# Side-chain swaps in a nanobody against a DnaA-domain protein

The target is a Filimonas protein containing a chromosomal replication initiator DnaA C-terminal domain; the sequence used may cover only part of the protein.

Target sequence: MANMLKRERGTFPANPDFEMWLVENKGNFALSSVAAVVCEALRVDIKHLRARDKPQWITDARQIYCYMARNLTNASYNEIAMRICRMHPSVISAERNIKDKIAIQDEIIVEKVNIVYSYFRRVEYANA

The binder is a 112-residue nanobody, starting as: EVQLVESGGGLVQAGGSLRLSCVASGITVSDSQLAWYRQPPGNERDWVATIFDDITVYADSVKGRFTVSRDNAKNTLYLQMNSLEPEDTATYYCWDTGNAIWGQGTLVTVSS

A model of the two together, with the target as the first chain:
């Protein structure tokens, strides 16, 4: 059963601090750094992002990696996809899916995105 | 089965240097996603750095001062800490993401 079908929540305003932070940091991170931070924050081994047929929590991490990479780096869809052994349509789908789930305040995805955001914000490392 | 053993902690003056070691068994450090964390007295465990493949990512608070490296022959992960400040005082832990294993930690105290 899809999480959206089982977990209804009222609509809440988007997190303006997170959306503003994404805009302010577009292109400020290397793709490899985004992969490392997402994997570390979500306790997912990078090898799992590259594998096929993984449980939902690995799939969530992979999709969040794609979303964060699109928003924080200047990497192409193809470059993002290649790091996780995927094709660029998978990145397009992942970006849309995560964006949509944040917009509806999906509890599971929002929690995971907040954890990832806390790593990026708390450490505020520069691309320099 | 999998074990991580940290060492090299101690007392050092501000501005000094220390090198921490994390000796691994049951895994191969070159094939593993490994990290350093630290826990300041009275605070939560805080991320320091992560290494996998040829990529190392550092927390901003330590970037430029700390360096992570591996010695594959000794199956050991290192943390070289330079320009130490009192704020770096913490117990430092090695973490293996793949097996969800922490080391026991090594205490670093930086005096002013």
């Amino acid at each position: 059963m899809a999480n959206m079908l089982k977990r209804e929540r009222g609509t809440f305003p988007a997190n303006p601090d997170f959306e503003m932070w994404l805009v302010e940091n577009k292109g400020n991170f290397a793709l490899s750094s985004v992969a490392a931070v997402v994997c570390e924050a979500l306790r997912v081994d990078i090898k799992h992002l590259r594998a096929r047929d993984k449980p939902q929590w690995i799939t969530d991490a992979r999709q969040i990696y794609c979303y964060m990479a699109r928003n924080l780096t200047n990497a192409s869809y193809n470059e993002i996809a290649m790091r996780i052994c995927r094709m660029h349509p998978s990145v397009i789908s992942a970006e849309r899916n995560i964006k949509d789930k944040i917009a509806i305040q999906d509890e599971i995805i929002v929690e995971k995105v907040n954890i990832v955001y806390s790593y990026f914000r708390r450490v505020e490392y520069a691309n320099a | 089965e999998v074990q991580l053993v940290e060492s090299g902690g101690g007392l050092v003056q501000a501005g000094g240097s220390l090198r921490l070691s994390c000796v691994a068994s049951g895994i191969t450090v070159s094939d593993s996603q490994l990290a350093w964390y630290r826990q300041p007295p009275g605070n939560e465990r805080d991320w320091v750095a992560t290494i996998f493949d040829d990529i190392t990512v550092y927390a901003d608070s330590v970037k430029g001062r700390f360096t992570v490296s591996r010695d594959n022959a000794k199956n050991t992960l290192y943390l070289q800490m330079n320009s130490l400040e009192p704020e770096d005082t913490a117990t430092y832990y090695c973490w293996d993401t793949g097996n969800a294993i922490w080391g026991q930690g090594t205490l670093v105290t930086v005096s002013s």

The site is largely helical and rich in charged residues. It includes the target's Ser32 to Arg50, with a loop at Arg43 to Asp45, and a stretch near the C-terminus.

All structures and binding outcomes here are computed predictions, with no affinity measurements behind them. Each mutant is compared with its parent, the best design so far, and every swap is in the binder.

## Q33S + Y58F

Problem: Gln33 in CDR1 hydrogen-bonds to the backbone of target Val44 and Ile46 and rests against Asp45. Binder Tyr58 has no steady contact. What do serine and phenylalanine do in their places?

Solution: Predicted affinity falls sharply, and no reliable pose emerges. Serine may be too short to reach that backbone, though Y58F could contribute. The parent stays.

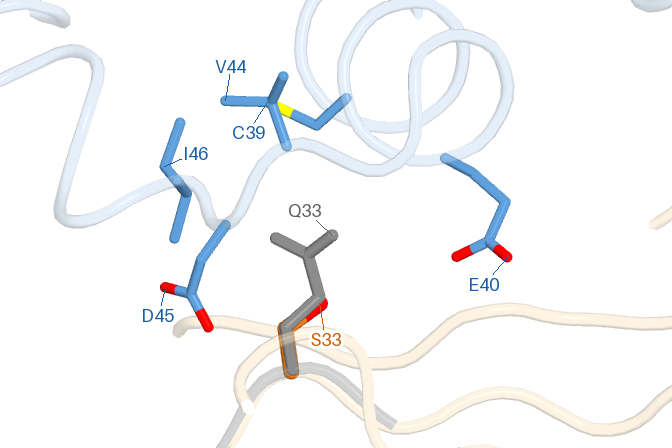
Q33S on the parent's pose, with the old side chain gray, the new one orange and target residues, including Val44 and Ile46, blue. Here and below, any dashes link polar atoms that lie close in one sampled model; a bond that most other predictions lack is treated as absent in the text.

## V57I + G98A

Problem: Val57 in CDR2 lies against target Ser33 and Ala36, while Gly98 in CDR3 grazes target Asp45. What happens when each gains a carbon?

Solution: The predicted effect is positive, and both swaps are kept. Ile57 meets target Ala36 and Val37, and Ala98 settles against target Asp45. Either or both may help by filling space at the interface.

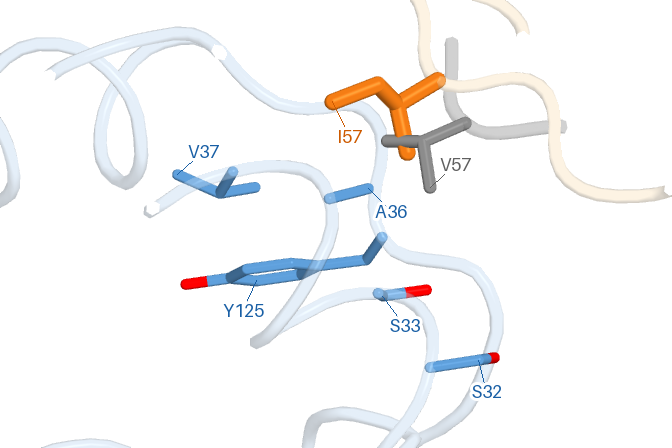
V57I beside target Ser33, Ala36 and Val37.

## A59M

Problem: Ala59 in CDR2 only brushes target Arg122. How does the longer methionine fare?

Solution: Predicted affinity rises, and Met59 joins the parent. Its contact with target Arg122 remains marginal, but a backbone hydrogen bond appears between binder Trp47 and that arginine, so the benefit may be indirect.

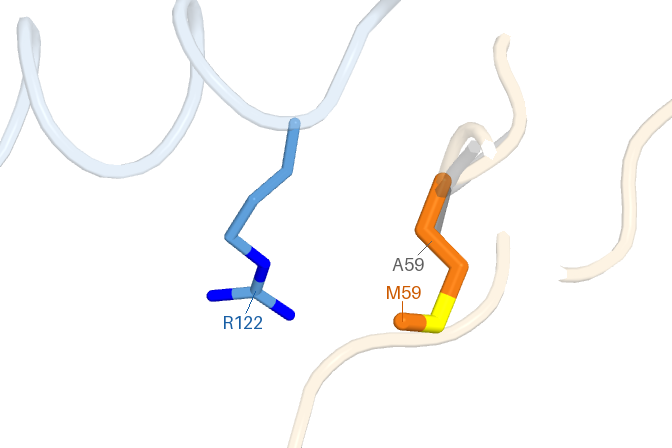
A59M beside target Arg122.

## D31E + Q33F

Problem: In CDR1, Asp31 has a backbone hydrogen bond with target Lys47, and Gln33 bonds to the backbone of target Val44 and Ile46. What follows from glutamate and phenylalanine?

Solution: The predicted effect is strongly negative, so the parent stands. The mutant cannot be placed with confidence. Phenylalanine's inability to make glutamine's hydrogen bonds is a plausible cause, but neither swap is isolated.

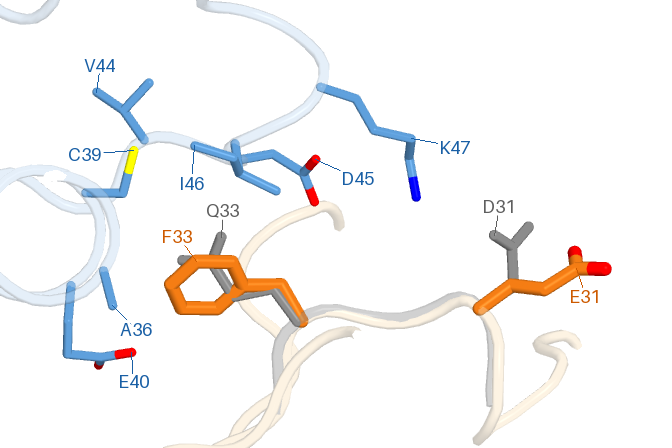
D31E + Q33F on the parent's pose, near target Val44, Ile46 and Lys47.

## Q33K

Problem: Gln33, bonded to the backbone of target Val44 and Ile46, becomes lysine. What does this single swap do?

Solution: Predicted affinity falls steeply, with no dependable pose, and Gln33 stays. An amide both donates and accepts hydrogen bonds, whereas lysine only donates and adds a charge, which probably suits this backbone poorly.

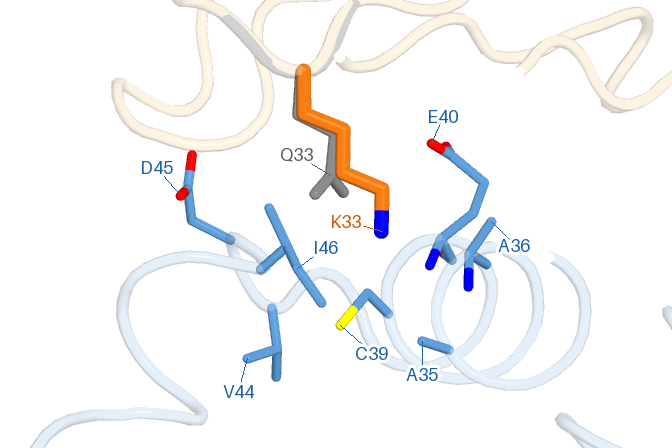
Q33K on the parent's pose, near target Val44, Asp45 and Ile46.

## Q33D + T97N

Problem: Gln33 bonds to the target backbone, and Thr97 in CDR3 lies along target Arg43, Val44 and Asp45. How do aspartate and asparagine compare?

Solution: There is a large negative predicted effect, and neither is kept. No trustworthy complex results. Aspartate is shorter than glutamine and may be repelled by target Glu40 and Asp45; the share due to T97N is unknown.

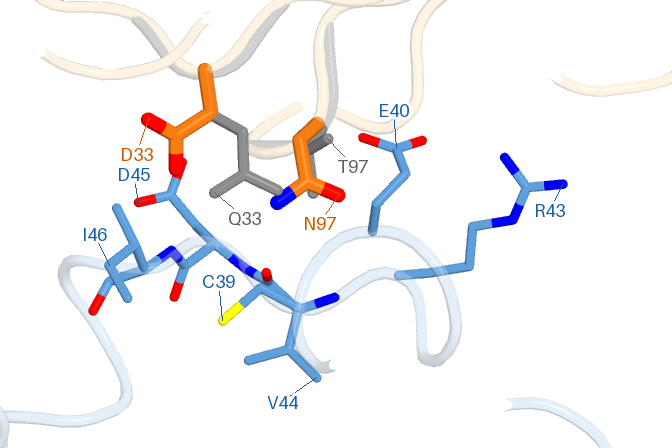
Q33D + T97N on the parent's pose, near target Glu40, Arg43 and Asp45.

## I55Q + W95Y

Problem: Ile55 in CDR2 touches target Ser32, and Trp95 in CDR3 leans on target Arg43. What comes of glutamine and tyrosine?

Solution: Predicted affinity falls a long way, and the parent stays. Gln55 gains a hydrogen bond to target Ser32, Asp53 gains a salt bridge to target Arg83, and Tyr95 still meets target Arg43. However, Gln33 loses its bond to target Ile46, and Ile57 leaves target Ser33. These losses, or the smaller ring at 95, may outweigh the new polar contacts.

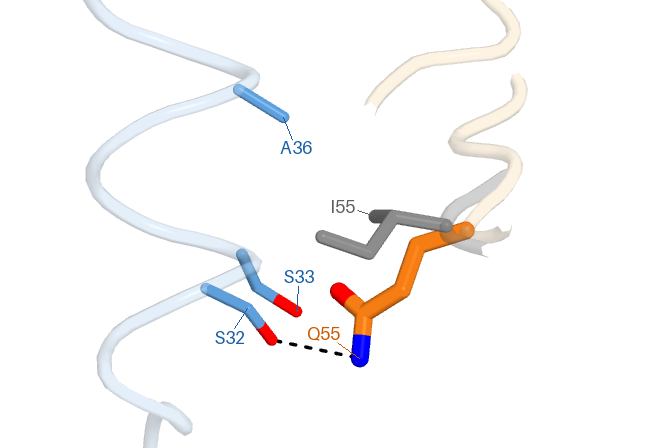
I55Q beside target Ser32, Ser33 and Ala36.

## F52N + D54E

Problem: In CDR2, Phe52 sits against target Ala36 and Ile46, while Asp54 has no lasting contact. What do asparagine and glutamate bring?

Solution: Predicted affinity rises, making this mutant the parent. Asn52 only skims the ring's former partners, but Glu54 reaches target Ser32 and forms a salt bridge with target Arg83. Glutamate's extra length may explain the gain, although the swaps are not tested separately.

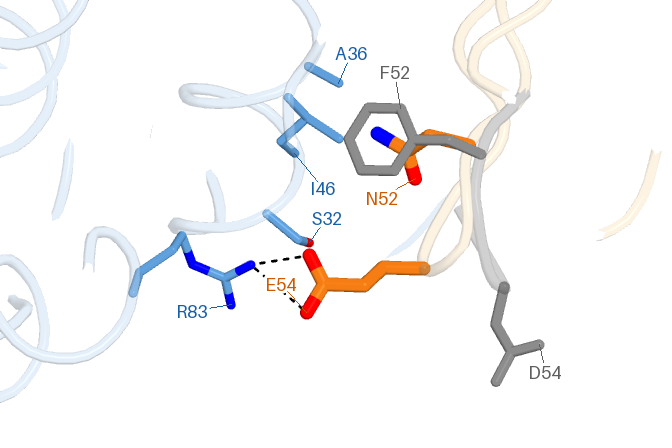
F52N + D54E with target Ser32, Ala36, Ile46 and Arg83.

## V29I

Problem: Val29 in CDR1 has no steady target contact. What does isoleucine do here?

Solution: Predicted affinity is essentially unchanged, and Val29 stays. Ile29 also finds no stable partner, which probably explains why.

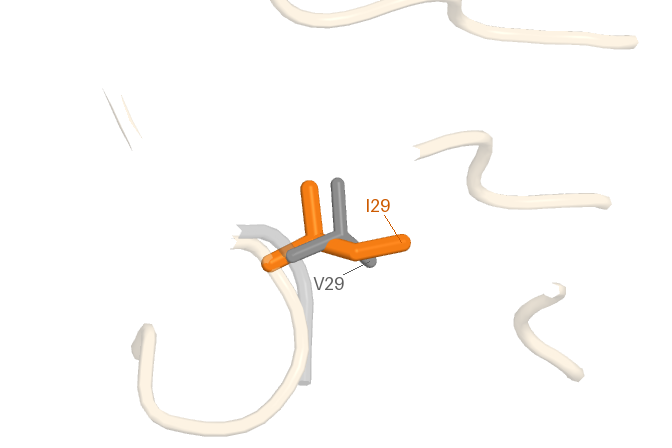
V29I, with no target residue close enough to draw.

## I57V + A100G

Problem: Ile57 rests on target Ala36 and Val37, while Ala100 in CDR3 has no regular partner. What happens when each loses a carbon?

Solution: The predicted effect is negative, so both swaps are dropped. Val57 contacts target Ser33, Val37 and Val123. Binder Trp95 and Thr97 gain hydrogen bonds to target Glu40, but Gln33 loses both backbone bonds and its contact with target Asp45. The binder seems to shift at Gln33's expense.

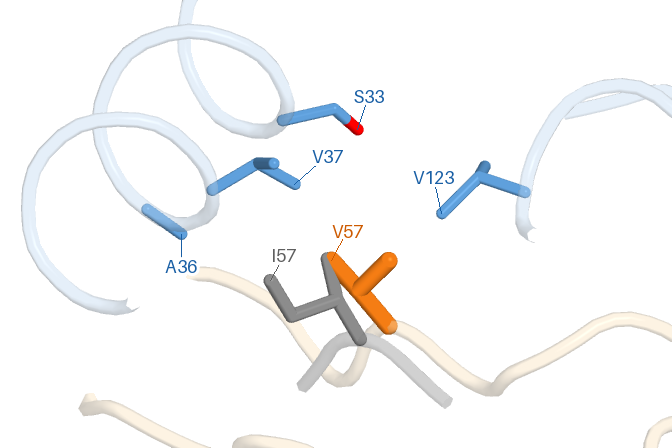
I57V with target Ser33, Ala36, Val37 and Val123.

## Q33Y + T97H

Problem: Gln33 bonds to the backbone of target Val44 and Ile46, and Thr97 lines the target's Arg43 to Asp45 loop. How do two aromatic rings fare?

Solution: Predicted affinity falls markedly, leaving the parent in place. Tyr33 bonds to the backbone of target Ala36 instead, and His97 bonds to target Glu40. Meanwhile Tyr37 loses its hydrogen bond to target Tyr119, and Asp53 its salt bridge to target Arg50. The added bulk may push the surfaces out of register.

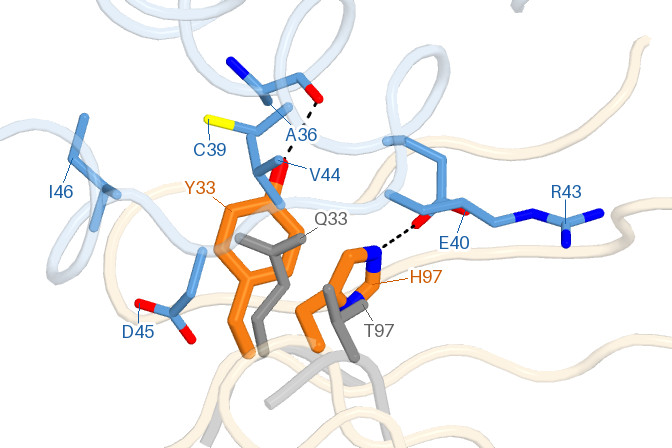
Q33Y + T97H with target Ala36, Glu40, Arg43 and Asp45.

## D53N + A98I

Problem: Asp53 in CDR2 forms a salt bridge with target Arg50, and Ala98 touches target Asp45. What results from asparagine and isoleucine?

Solution: Predicted affinity falls, and the parent is retained. Neutral Asn53 has no steady contact. Ile98 extends to target Val44 and Thr97 bonds to target Glu40, but binder Asp31, Gln33 and Tyr37 each lose a contact. The missing charge pair, crowding at 98, or both could be responsible.

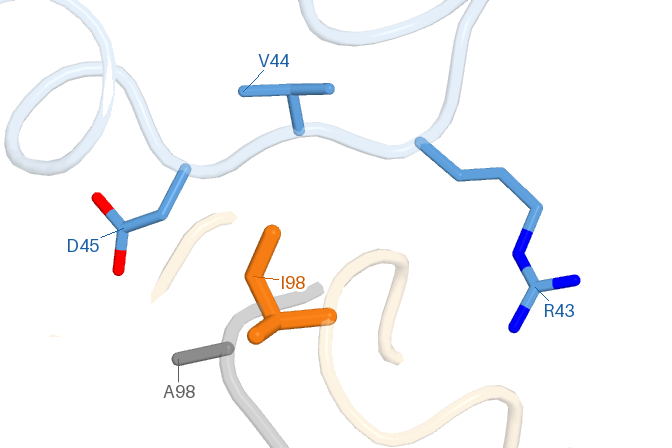
A98I beside target Arg43, Val44 and Asp45.

## T56R + Y58F

Problem: In CDR2, Thr56 grazes target Ala126, and Tyr58 now brushes target Arg122, Val123 and Glu124. What do arginine and phenylalanine do?

Solution: The predicted effect is strongly negative, with no reliable pose, and neither swap survives. Such light contacts do not explain the loss. Y58F also appeared with Q33S, which makes it a suspect, but it has not been tested alone.

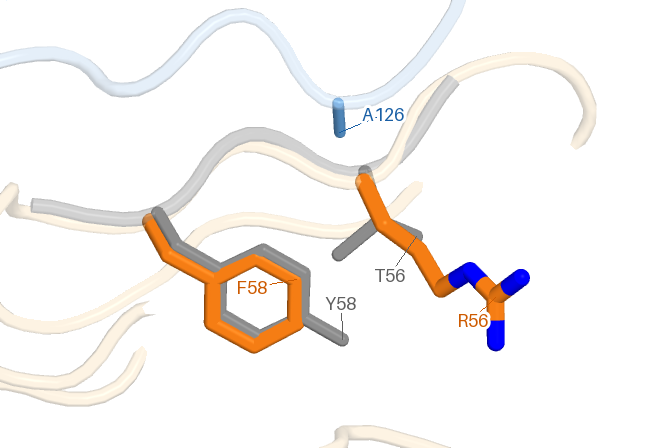
T56R + Y58F on the parent's pose, near target Ala126.

## N52K + T97I

Problem: Asn52 skims target Ala36 and Ile46, and Thr97 lies along target Arg43 to Asp45. How do lysine and isoleucine compare?

Solution: Predicted affinity falls heavily and the pose is uncertain, so the parent stays. Lysine may put a charge against a nonpolar patch, or isoleucine may fit the charged loop less well than the smaller, polar threonine.

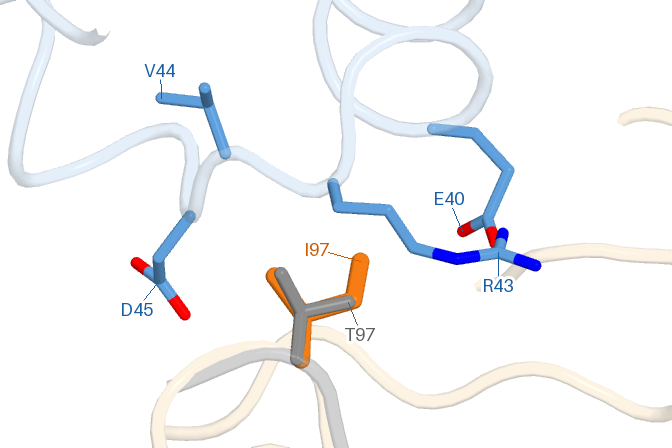
T97I on the parent's pose, near target Glu40, Arg43, Val44 and Asp45.

## Q33K + M59N

Problem: Gln33 bonds to the target backbone, and Met59 lightly touches target Arg122. What happens with lysine and asparagine together?

Solution: The predicted effect is large and negative, and the mutant is set aside without a dependable pose. Q33K did the same alone, so this says little about Asn59.

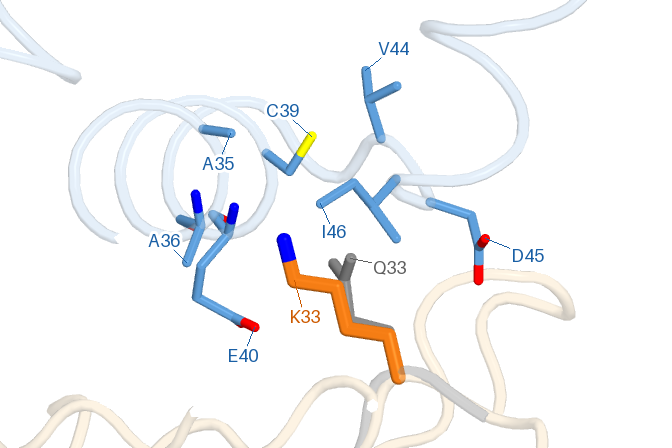
Q33K on the parent's pose, near target Glu40, Val44 and Ile46.

## I57V + M59A

Problem: Ile57 contacts target Ala36 and Val37, and Met59 grazes target Arg122. What if both revert to their starting residues?

Solution: Predicted affinity falls sharply, so Ile57 and Met59 remain. Val57 trades target Val37 for Ser33, and Ala59 still grazes target Arg122. These small changes hardly explain the size of the drop, but its direction agrees with the earlier mutants at both positions.

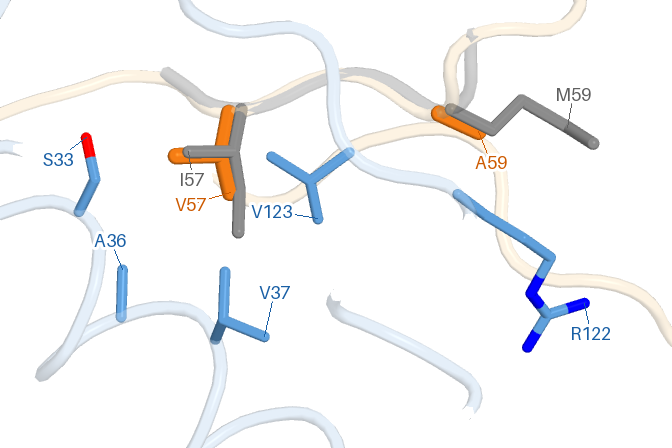
I57V + M59A with target Ser33, Ala36, Val37 and Arg122.

## E54S + I57P

Problem: Glu54 touches target Ser32 and pairs with target Arg83, while Ile57 covers target Ala36 and Val37. What follows from serine and proline?

Solution: A strongly negative predicted effect leaves the parent unchanged. No convincing pose is found. Serine cannot form the salt bridge and proline may distort the CDR2 backbone, so either could be the cause.

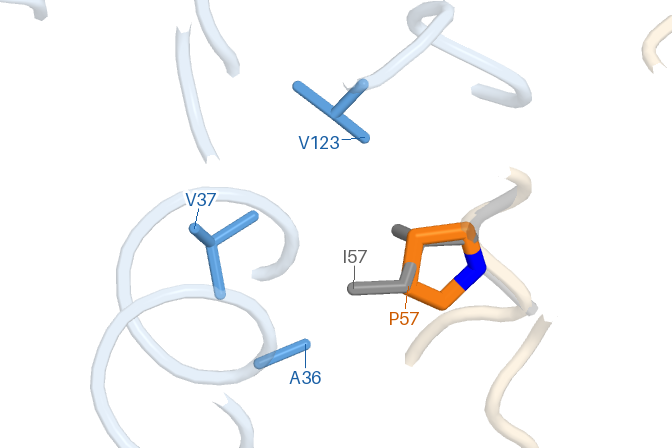
I57P on the parent's pose, near target Ala36, Val37 and Val123.

## T56I

Problem: Thr56 makes glancing contact with target Ala126. How does isoleucine fare?

Solution: Predicted affinity holds about level, and Thr56 stays. Ile56 has no steady contact, suggesting that threonine's hydroxyl contributes little.

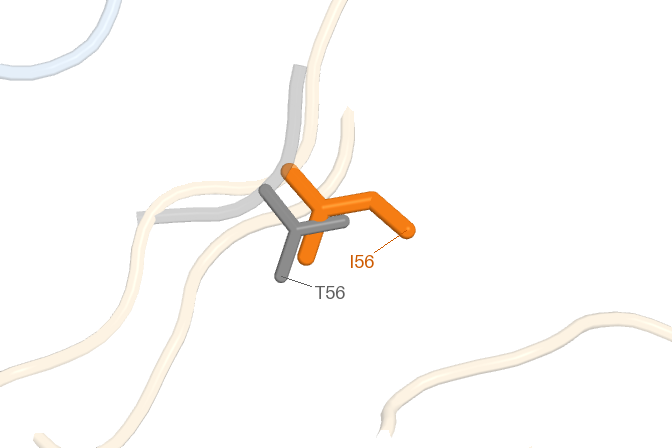
T56I, with no target residue close enough to draw.

## What the predictions favor

The best design carries F52N + D54E + V57I + A59M + G98A. Its predicted affinity is far above the starting design's, and its interface is modelled with confidence.

Final sequence: EVQLVESGGGLVQAGGSLRLSCVASGITVSDSQLAWYRQPPGNERDWVATINDEITIYMDSVKGRFTVSRDNAKNTLYLQMNSLEPEDTATYYCWDTANAIWGQGTLVTVSS

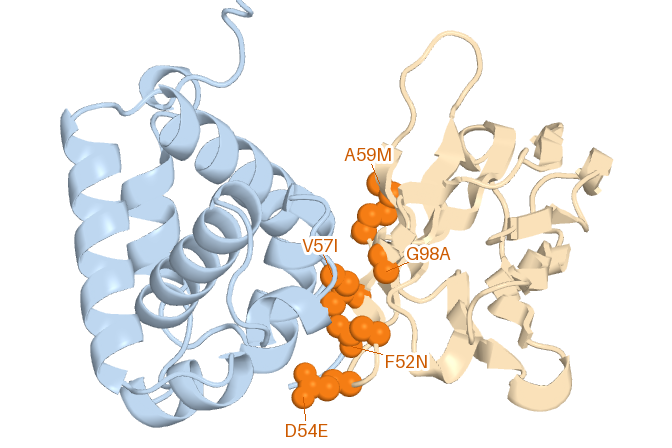
The final complex, with the target pale blue, the binder pale orange and side chains that differ from the start as orange spheres.

Most clearly, the predictions favor glutamine at binder position 33, where its amide meets the backbone of target Val44 and Ile46. Binder Trp95, Thr97 and a small Ala98 cover the target's Arg43 to Asp45 loop.

In CDR2, they favor acidic Asp53 and Glu54 facing target Arg50 and Arg83, and hydrophobic Ile57 on target Ala36 and Val37, though this evidence comes from paired swaps. Binder Met59 helps on its own despite little contact, and position 52 does not need a ring.

The framework also carries the modelled interface, although no mutant tests these residues. Binder Tyr37 and CDR2's Thr50 hydrogen-bond to target Glu40, Trp47 lies against target Tyr119 and Val123, and binder Asp46 pairs with target Arg122.

The predictions argue against replacing Gln33 and, less certainly, against removing the CDR2 acids, shrinking 57 or putting proline there, and adding bulk at 97 or 98. A new hydrogen bond is unlikely to raise predicted affinity when it costs the bonds that already position the binder.